# Mutations in a minibinder against a Cytophagia lipocalin-like protein

The target was a lipocalin-like domain-containing protein from Cytophagia, possibly one domain of a longer chain. Its site combined strands, loops and short helical segments, with nonpolar side chains interspersed among charged ones.

Target sequence: MKTLQNYAYLLVMVLFLVNCKTASEPDPTPVNAPKPQLIAGTLNKSWLVTSIKLDGVEVINQTKPCAKDDLLVFSADKTYERNEGATKCQTKDAQVYEKGTWELATNDTELILNKTARFKLLEITGSTLRYSVVSVFGETRELTLQAQSN

Starting 72-residue minibinder: DRMREVFEEALKNPEFKRLYLASIEEGDEDAFNEAYRMYLRAAGMDPNLTTEEQEEAFRRFARRYYLENFAQ

In silico complex, binder last:
Amino acid sequence: MKTLQNYAYLLVMVLFLVNCKTASEPDPTPVNAPKPQLIAGTLNKSWLVTSIKLDGVEVINQTKPCAKDDLLVFSADKTYERNEGATKCQTKDAQVYEKGTWELATNDTELILNKTARFKLLEITGSTLRYSVVSVFGETRELTLQAQSN
Amino acid sequence: DRMREVFEEALKNPEFKRLYLASIEEGDEDAFNEAYRMYLRAAGMDPNLTTEEQEEAFRRFARRYYLENFAQ
């Protein structure tokens, strides 16, 4: 009877070990990865806009539905693109409707697009990118983006 | 102001100027939409992620600018 209990403990321990190793391998991205790697990954990384706040007021539902699946893609070579995702806002638009460069400045506190558009970097993790700017319309525009698979 | 600064830089592009003038002088809404997208790109904004209020602010500015600088 004691031998059967020992096998039961061994089976439980083996199941825990197998479950931990096969269930999910965490993304190897370090918690403290450099901000450029968090933004662009090792090759490129796609980001979906999930929130737009103007002067603290959420307005993403006031944008066209076709624009809500648009992607912002940062590449490790310091280029970026915007693409339409699954839907186009105009049928004549190219799938990729913007290309340019990106860089970080001011001790990685600012995101610069095309050497001219300067944003305050508010948050960057493996899954969340948030930045802000005072828009040409005089509003503080804050975007929150979520990392996308593929 | 910032709207005017970006607008005057965009006017250096002959295609933007053509679309802008067509939008006001001919009422060409397709020309307006393309000019507005070019303006947003020049401002560093996603041309697809704009609100109706922002578009109306641009329309008011663009019409006022026309009356001050092109209507003779």

Helices 1, 3 and 4 of the binder gathered around target V136 and F137, while the loop between helices 3 and 4 reached toward target I52, R82 and Y97. All structures and binding outcomes were computational estimates, and none was measured. Every mutation was made in the binder, and each variant was compared with the working design, the best obtained up to that point.

## 1. R37L and L49Y

Predicted affinity for the R37L/L49Y variant fell sharply, and no reliable pose emerged. R37 in helix 3 had only grazed target D93 and Y97. L49 in the loop had rested against target V49, I52 and A67, with its backbone hydrogen-bonded to R141. Tyrosine may have been too bulky there, although neither mutation was tested alone.

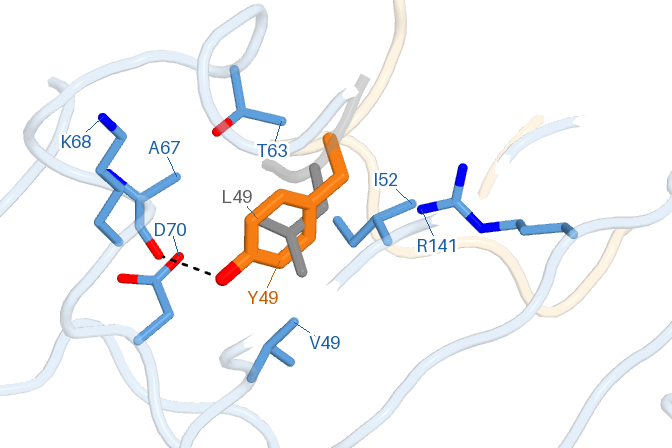
L49Y beside target V49, I52, A67 and R141, with the old side chain gray, the new one orange and target residues blue. Here and below, any dashes link polar atoms that lie close in one sampled model; the discussion ignores those that don't recur across predictions.

## 2. R2Q and L49K

The computed binding call for R2Q/L49K was a large loss, again without a dependable pose. R2 in helix 1 had lain against target V136. Lysine at 49 would bring a charge into the nonpolar patch that leucine had occupied, which made it the likelier cause.

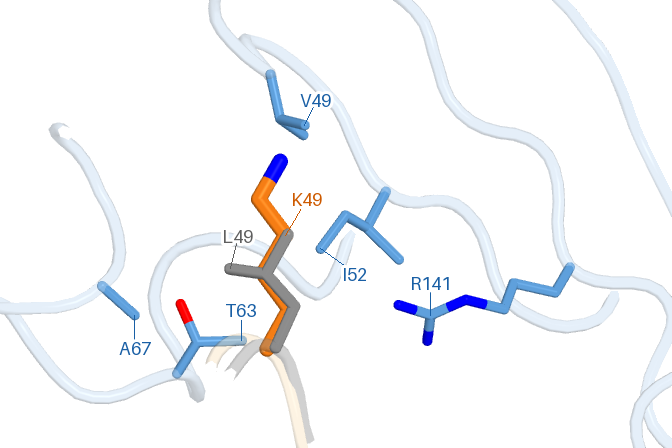
L49K laid onto the earlier pose, with target V49, I52, T63, A67 and R141.

## 3. L40I, G44Y, P47I and N48Y

Variant L40I/G44Y/P47I/N48Y was modelled as affinity-lowering. Y44 gained contact with target S135, F137, E139 and R141, and Y48 kept hydrogen bonds to D70 and Y97. However, the pose shifted: I40 left target F137, I47 lost proline's contact with Y97, and binder Y39 and A43 came away from V136. The added bulk may have displaced the original fit.

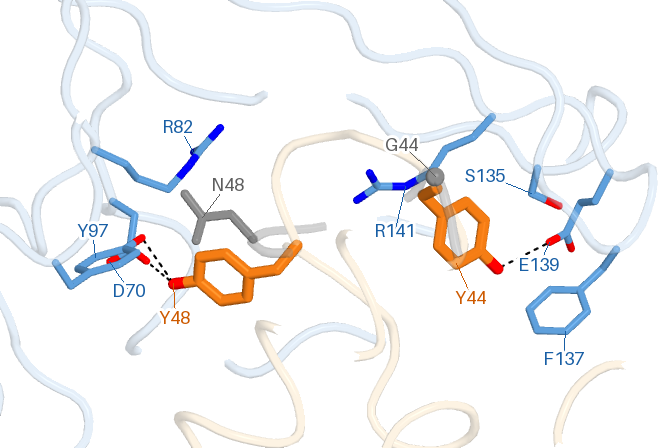
N48Y and G44Y, with the old binder laid onto the new pose, near target D70, R82, Y97, F137 and E139.

## 4. R2K, R37G, L40M and M45Y

Predicted affinity for this variant went down. K2 and M40 preserved contact with target V136 and F137, respectively, while G37 made no lasting contact. In the loop, Y45 stayed against target R141 but exchanged F137 for S135. Binder P47 also lost target Y97, and N48 its hydrogen bond to E84. Glycine may have loosened helix 3, but the effects could not be separated.

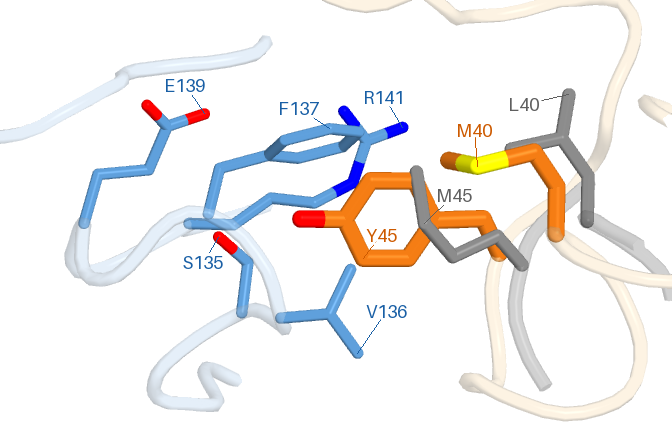
M45Y and L40M near target S135, V136, F137 and R141.

## 5. N48H and T51I

The computed call for these loop mutations was a gain, and the variant became the working design. H48 still hydrogen-bonded to target D70 and lay against Y97, although it lost asparagine's hydrogen bonds to E84 and Y97. Position 51 moved from target V59 to Q62. A ring beside Y97 or more nonpolar surface at 51 might have helped, but the contacts gave no clear explanation.

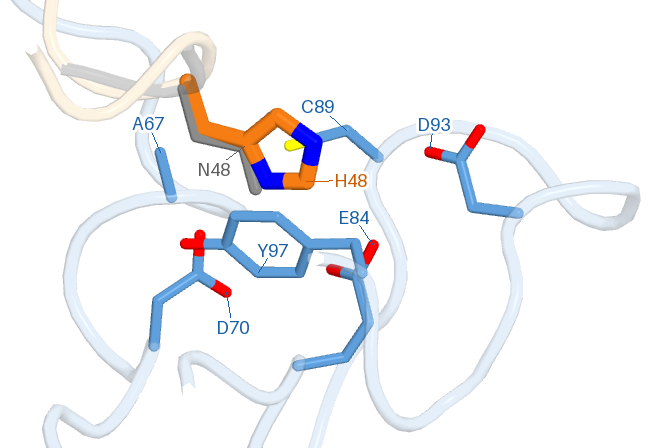
N48H among target D70, E84, C89, D93 and Y97.

## 6. R2E and A57K

Variant R2E/A57K was modelled as affinity-enhancing and was carried forward. R2 had by now only skimmed target V136, whereas E2 settled against it. In helix 4, K57 kept alanine's contact with target F137 and added a salt bridge to E139, a plausible benefit of a long chain with a charged tip. Binder E34 also paired with target K92, H48 switched its hydrogen bond from target D70 to E84, and L49 lost target A67 and R141.

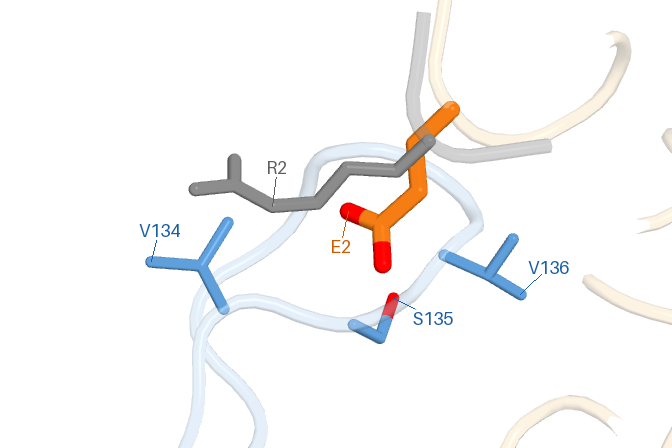
R2E beside target V134, S135 and V136.

## 7. R37Q, Y39A, E52L and Q54W

Predicted affinity for this variant dropped steeply. Q37 gave up the salt bridge that R37 now made with target D93, A39 lost tyrosine's contact with V136 and F137, and L52 detached from Q62. W54 retained a hydrogen bond to target E139 but moved from F137 toward I52 and R141. Weakening several parts of the interface together probably outweighed the new contacts.

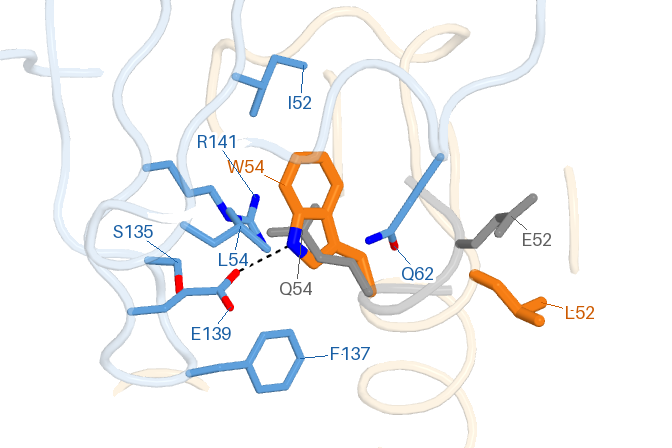
Q54W and E52L near target I52, L54, Q62, F137, E139 and R141.

## 8. E34Q, R37P, D46A and E53V

The computed call for this combination was a loss. It removed the salt bridges from binder E34, R37 and D46 to target K92, D93 and R82, respectively, along with the hydrogen bond from D46 to target Y97. V53 kept a backbone hydrogen bond to target Q62 but lost the side-chain one. Both the missing charge pairs and a proline within helix 3 could have contributed.

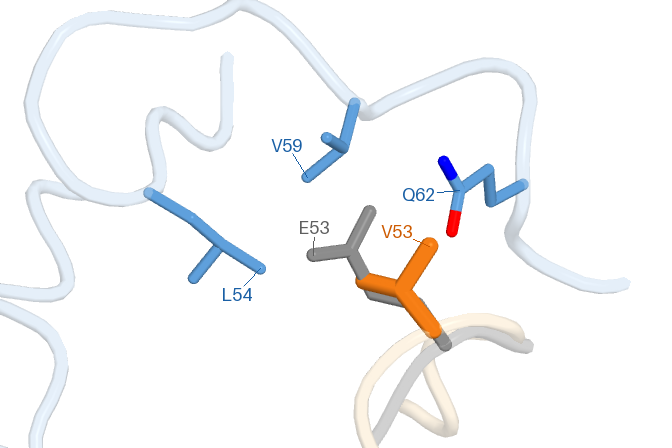
E53V beside target L54, V59 and Q62.

## 9. E2Q and M45Y

Variant E2Q/M45Y was modelled as affinity-preserving and was not adopted. Q2 stayed against target V136. Y45 left target F137 but kept R141, reached S135 and hydrogen-bonded to the V136 backbone, apparently an even exchange. This suggested that M45Y alone did not explain the loss in variant 4.

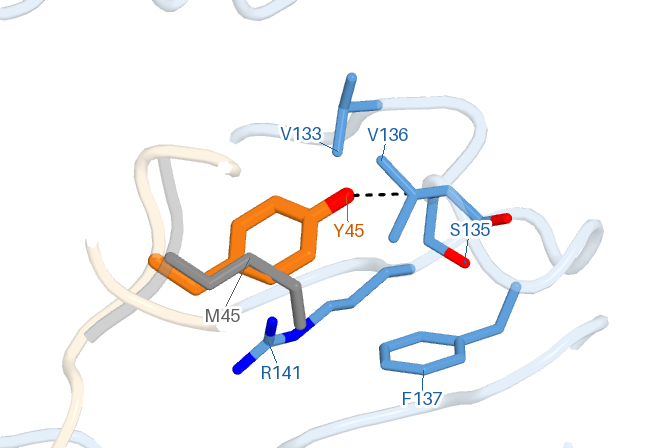
M45Y near target S135, V136, F137 and R141.

## 10. E52I and Q54M

Predicted affinity for the E52I/Q54M variant decreased. Binder I52 maintained backbone hydrogen bonding with target Q62. M54 still touched target L54 and F137 but lacked glutamine's hydrogen bond to E139. A nonpolar side chain may have been poorly suited to a position beside the target's charged E139 and R141.

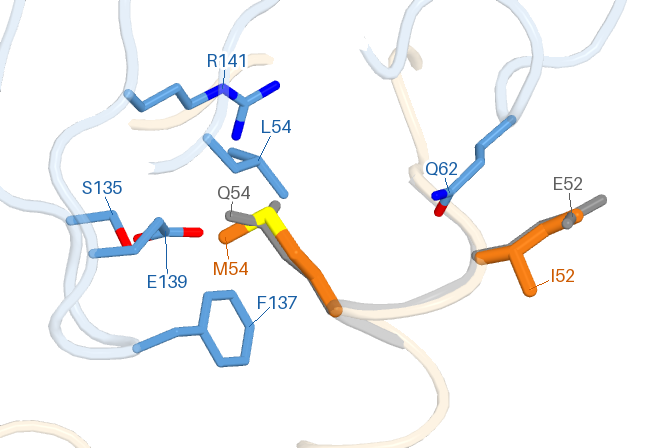
Q54M and E52I near target L54, Q62, F137, E139 and R141.

## 11. E2T and E52G

The computed call for E2T/E52G was essentially no change, and the working design stood. T2 remained against target V136. G52 lost the side-chain contact with target Q62 but kept the backbone hydrogen bonding, suggesting that this position acted mainly through its main chain.

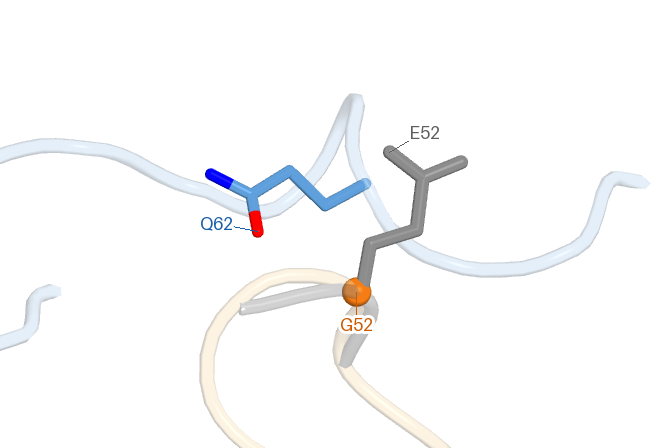
E52G beside target Q62.

## 12. E2D, P47A, Q54N and F58Q

This variant was modelled as strongly affinity-lowering, and its placement on the target was uncertain. Previously, E2 had touched target V136, P47 had lain against Y97, and Q54 had contacted L54, F137 and E139. F58 had only brushed target F137, so its ring may have mattered more for supporting the binder's fold. Removing proline could also have relaxed the loop.

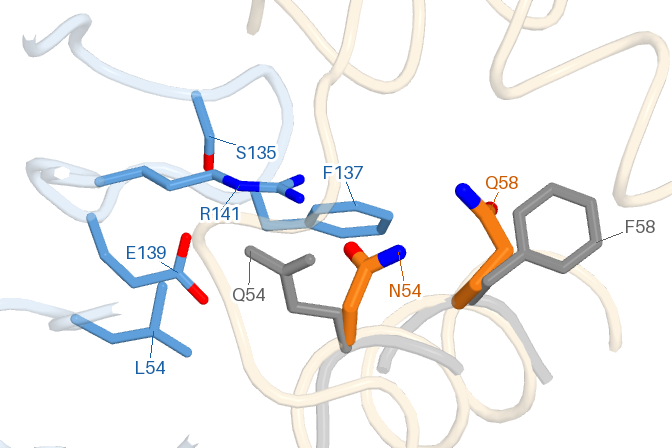
Q54N and F58Q laid onto the earlier pose, with target L54, F137, E139 and R141.

## 13. E52Y and Q54E

Predicted affinity for the E52Y/Q54E variant stayed about the same, and neither mutation was kept. Y52 preserved the backbone pairing with target Q62. E54 replaced the hydrogen bond to target E139 with a salt bridge to R141, but its negative charge now lay near E139. Attraction and repulsion may have roughly cancelled.

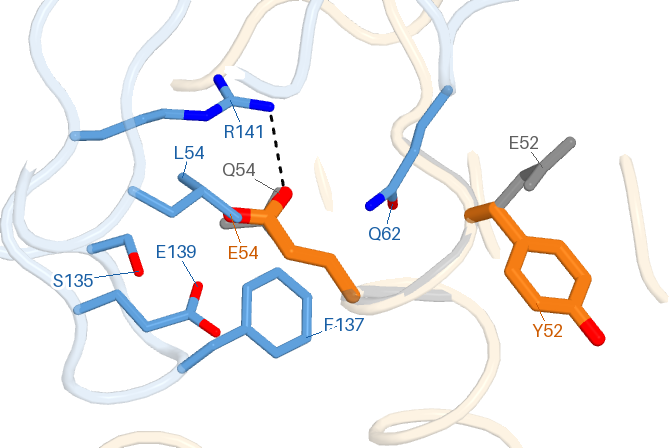
Q54E and E52Y near target L54, Q62, F137, E139 and R141.

## 14. E52D and F58N

The computed call for E52D/F58N was a large loss. D52 remained bonded to target Q62, and N58 made firmer contact with F137 than phenylalanine had. Yet helix 3 lost its contacts from E34, Y36 and Y39 to target K92, F137 and V136, respectively. These distant changes were consistent with the ring at 58 holding the binder's helices in place.

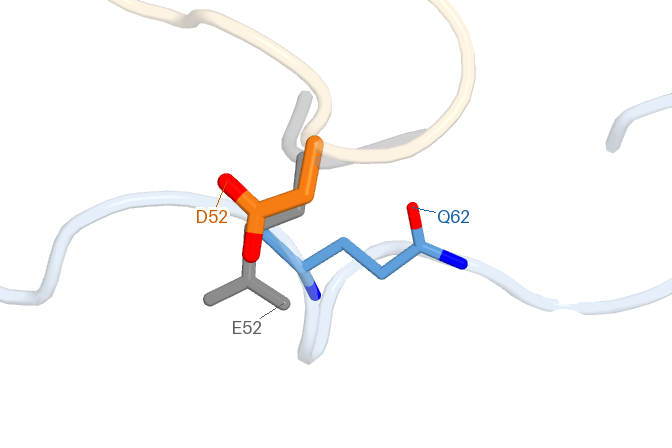
E52D beside target Q62.

## 15. N33T, E52D, Q54D and F58Y

This variant was modelled as affinity-enhancing and became the working design. T33 in helix 3 came marginally within reach of target Q90, D52 added backbone hydrogen bonding to Q62, and Y58, like phenylalanine, only skimmed F137. D54 traded the hydrogen bond to target E139 for a salt bridge to R141, despite the nearby like charge. In the loop, binder L49 gained target V49, and I51 gained target L54.

No single mutation could be credited. The presence of E52D here did, however, point to F58N as the main liability in variant 14.

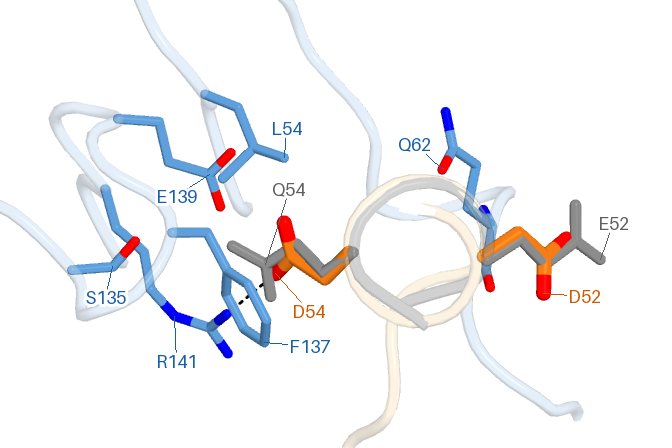
Q54D and E52D near target L54, Q62, F137, E139 and R141.

## 16. E2R, L49F, I51T and D52E

Predicted affinity for this variant declined. R2 still met target V136, and F49 extended leucine's contacts to target I60 and A67. However, T51 retained only target Q62, losing I52, L54 and V59, while E52 lost the backbone-to-backbone bond with Q62. The smaller, polar residue at 51 probably covered this nonpolar surface less well, and the larger ring at 49 did not compensate.

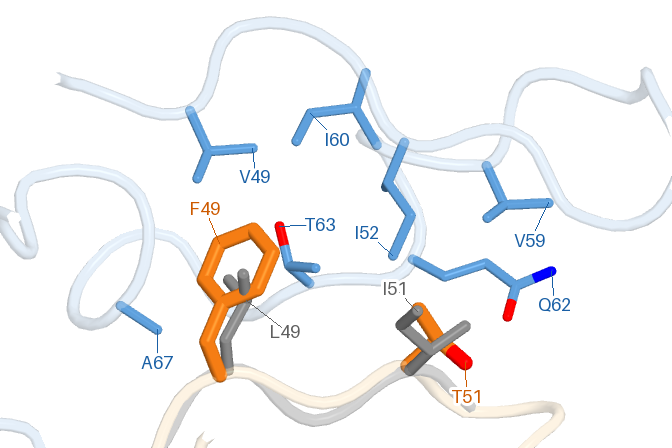
L49F and I51T among target V49, I52, V59, I60, Q62, T63 and A67.

## 17. E2D and M45F

The computed call for E2D/M45F was a loss. D2 remained on target V136, and F45 added S135 to methionine's contacts with F137 and R141. Elsewhere, binder V6, Y36 and I51 lost target V136, F137 and L54, respectively. Contacts at the mutated positions did not explain the decline.

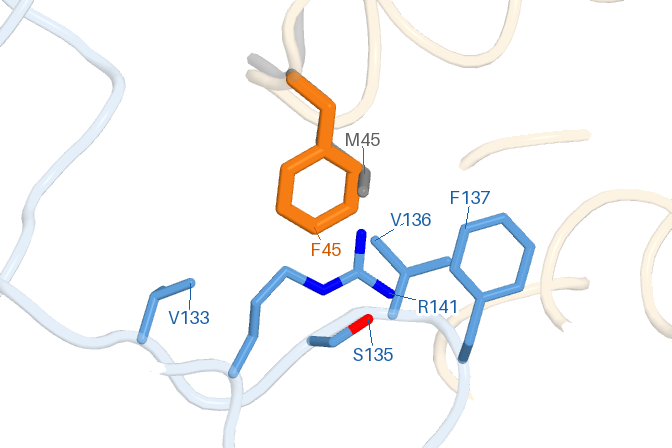
M45F near target S135, V136, F137 and R141.

## 18. D52E and E53K

Variant D52E/E53K was modelled as affinity-preserving and was not retained. E52 kept the backbone pairing with target Q62. K53 gave up the side-chain hydrogen bond to Q62 for a salt bridge with target E139, which binder K57 already engaged. The exchange appeared to offer no net benefit.

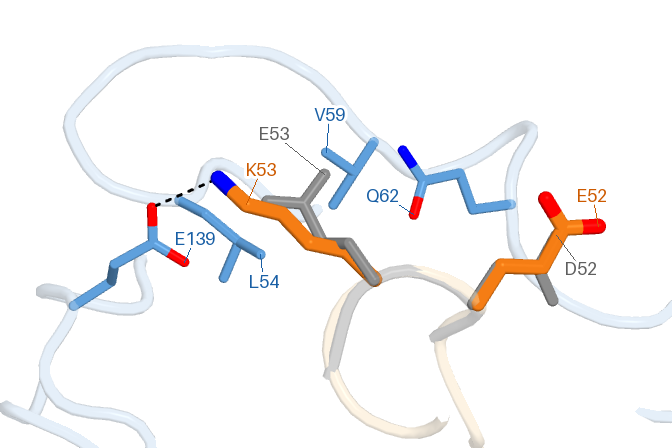
E53K and D52E near target L54, V59, Q62 and E139.

## 19. A43W and D46Q

Predicted affinity for the A43W/D46Q variant fell markedly. W43 in helix 3 kept contact with target V136 and added S135. Q46 still hydrogen-bonded to target Y97 and no longer placed a like charge near D70, but it lost the salt bridge to R82. That loss, crowding by tryptophan, or both could have been responsible.

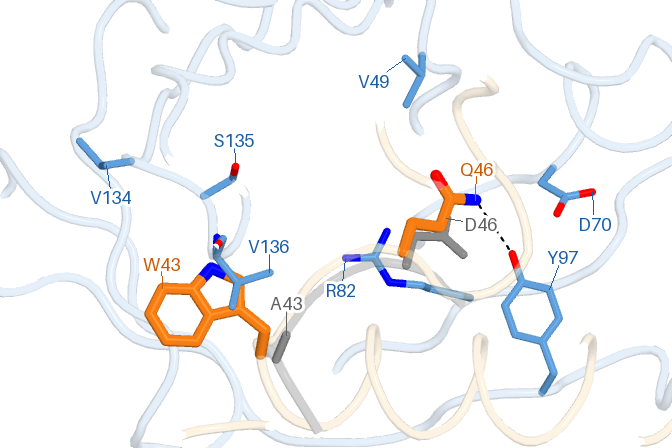
D46Q and A43W near target D70, R82, Y97, S135 and V136.

## The resulting design

Variant 15 was the best overall, with a confidently modelled interface and much stronger predicted binding than the start. It carried R2E, N33T, N48H, T51I, E52D, Q54D, A57K and F58Y.

Final sequence: DEMREVFEEALKNPEFKRLYLASIEEGDEDAFTEAYRMYLRAAGMDPHLTIDEDEEKYRRFARRYYLENFAQ

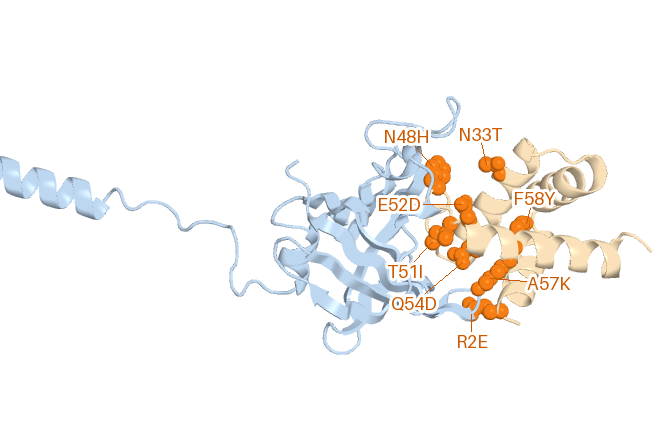
The final complex, with the target pale blue, the binder pale orange and side chains that differ from the start as orange spheres.

## What this target wants from a binder

Because mutations were always combined, these preferences remained inferences. The predictions favored a largely nonpolar cradle for target V136 and F137, built from binder M3, V6, Y36, Y39, L40, A43 and M45. In the loop, they favored P47 and H48 against target Y97, and medium aliphatic side chains, L49 and I51, over the patch around target I52.

Around these contacts, the predictions favored complementary charges: binder E34 with target K92, R37 with D93, D46 with R82, D54 with R141 and K57 with E139. Binder positions 52 and 53 held target Q62 largely through the backbone. Positions 2 and 52 accepted several different side chains, and an aromatic ring at 58 appeared to support the fold.

The predictions argued against aromatic or charged residues at 49, nonpolar residues at 54, polar amides at 58, and removal of the charge at 37 or 46. Larger rings at 43, 44 or 45 made new contacts, but no variant carrying them improved predicted binding.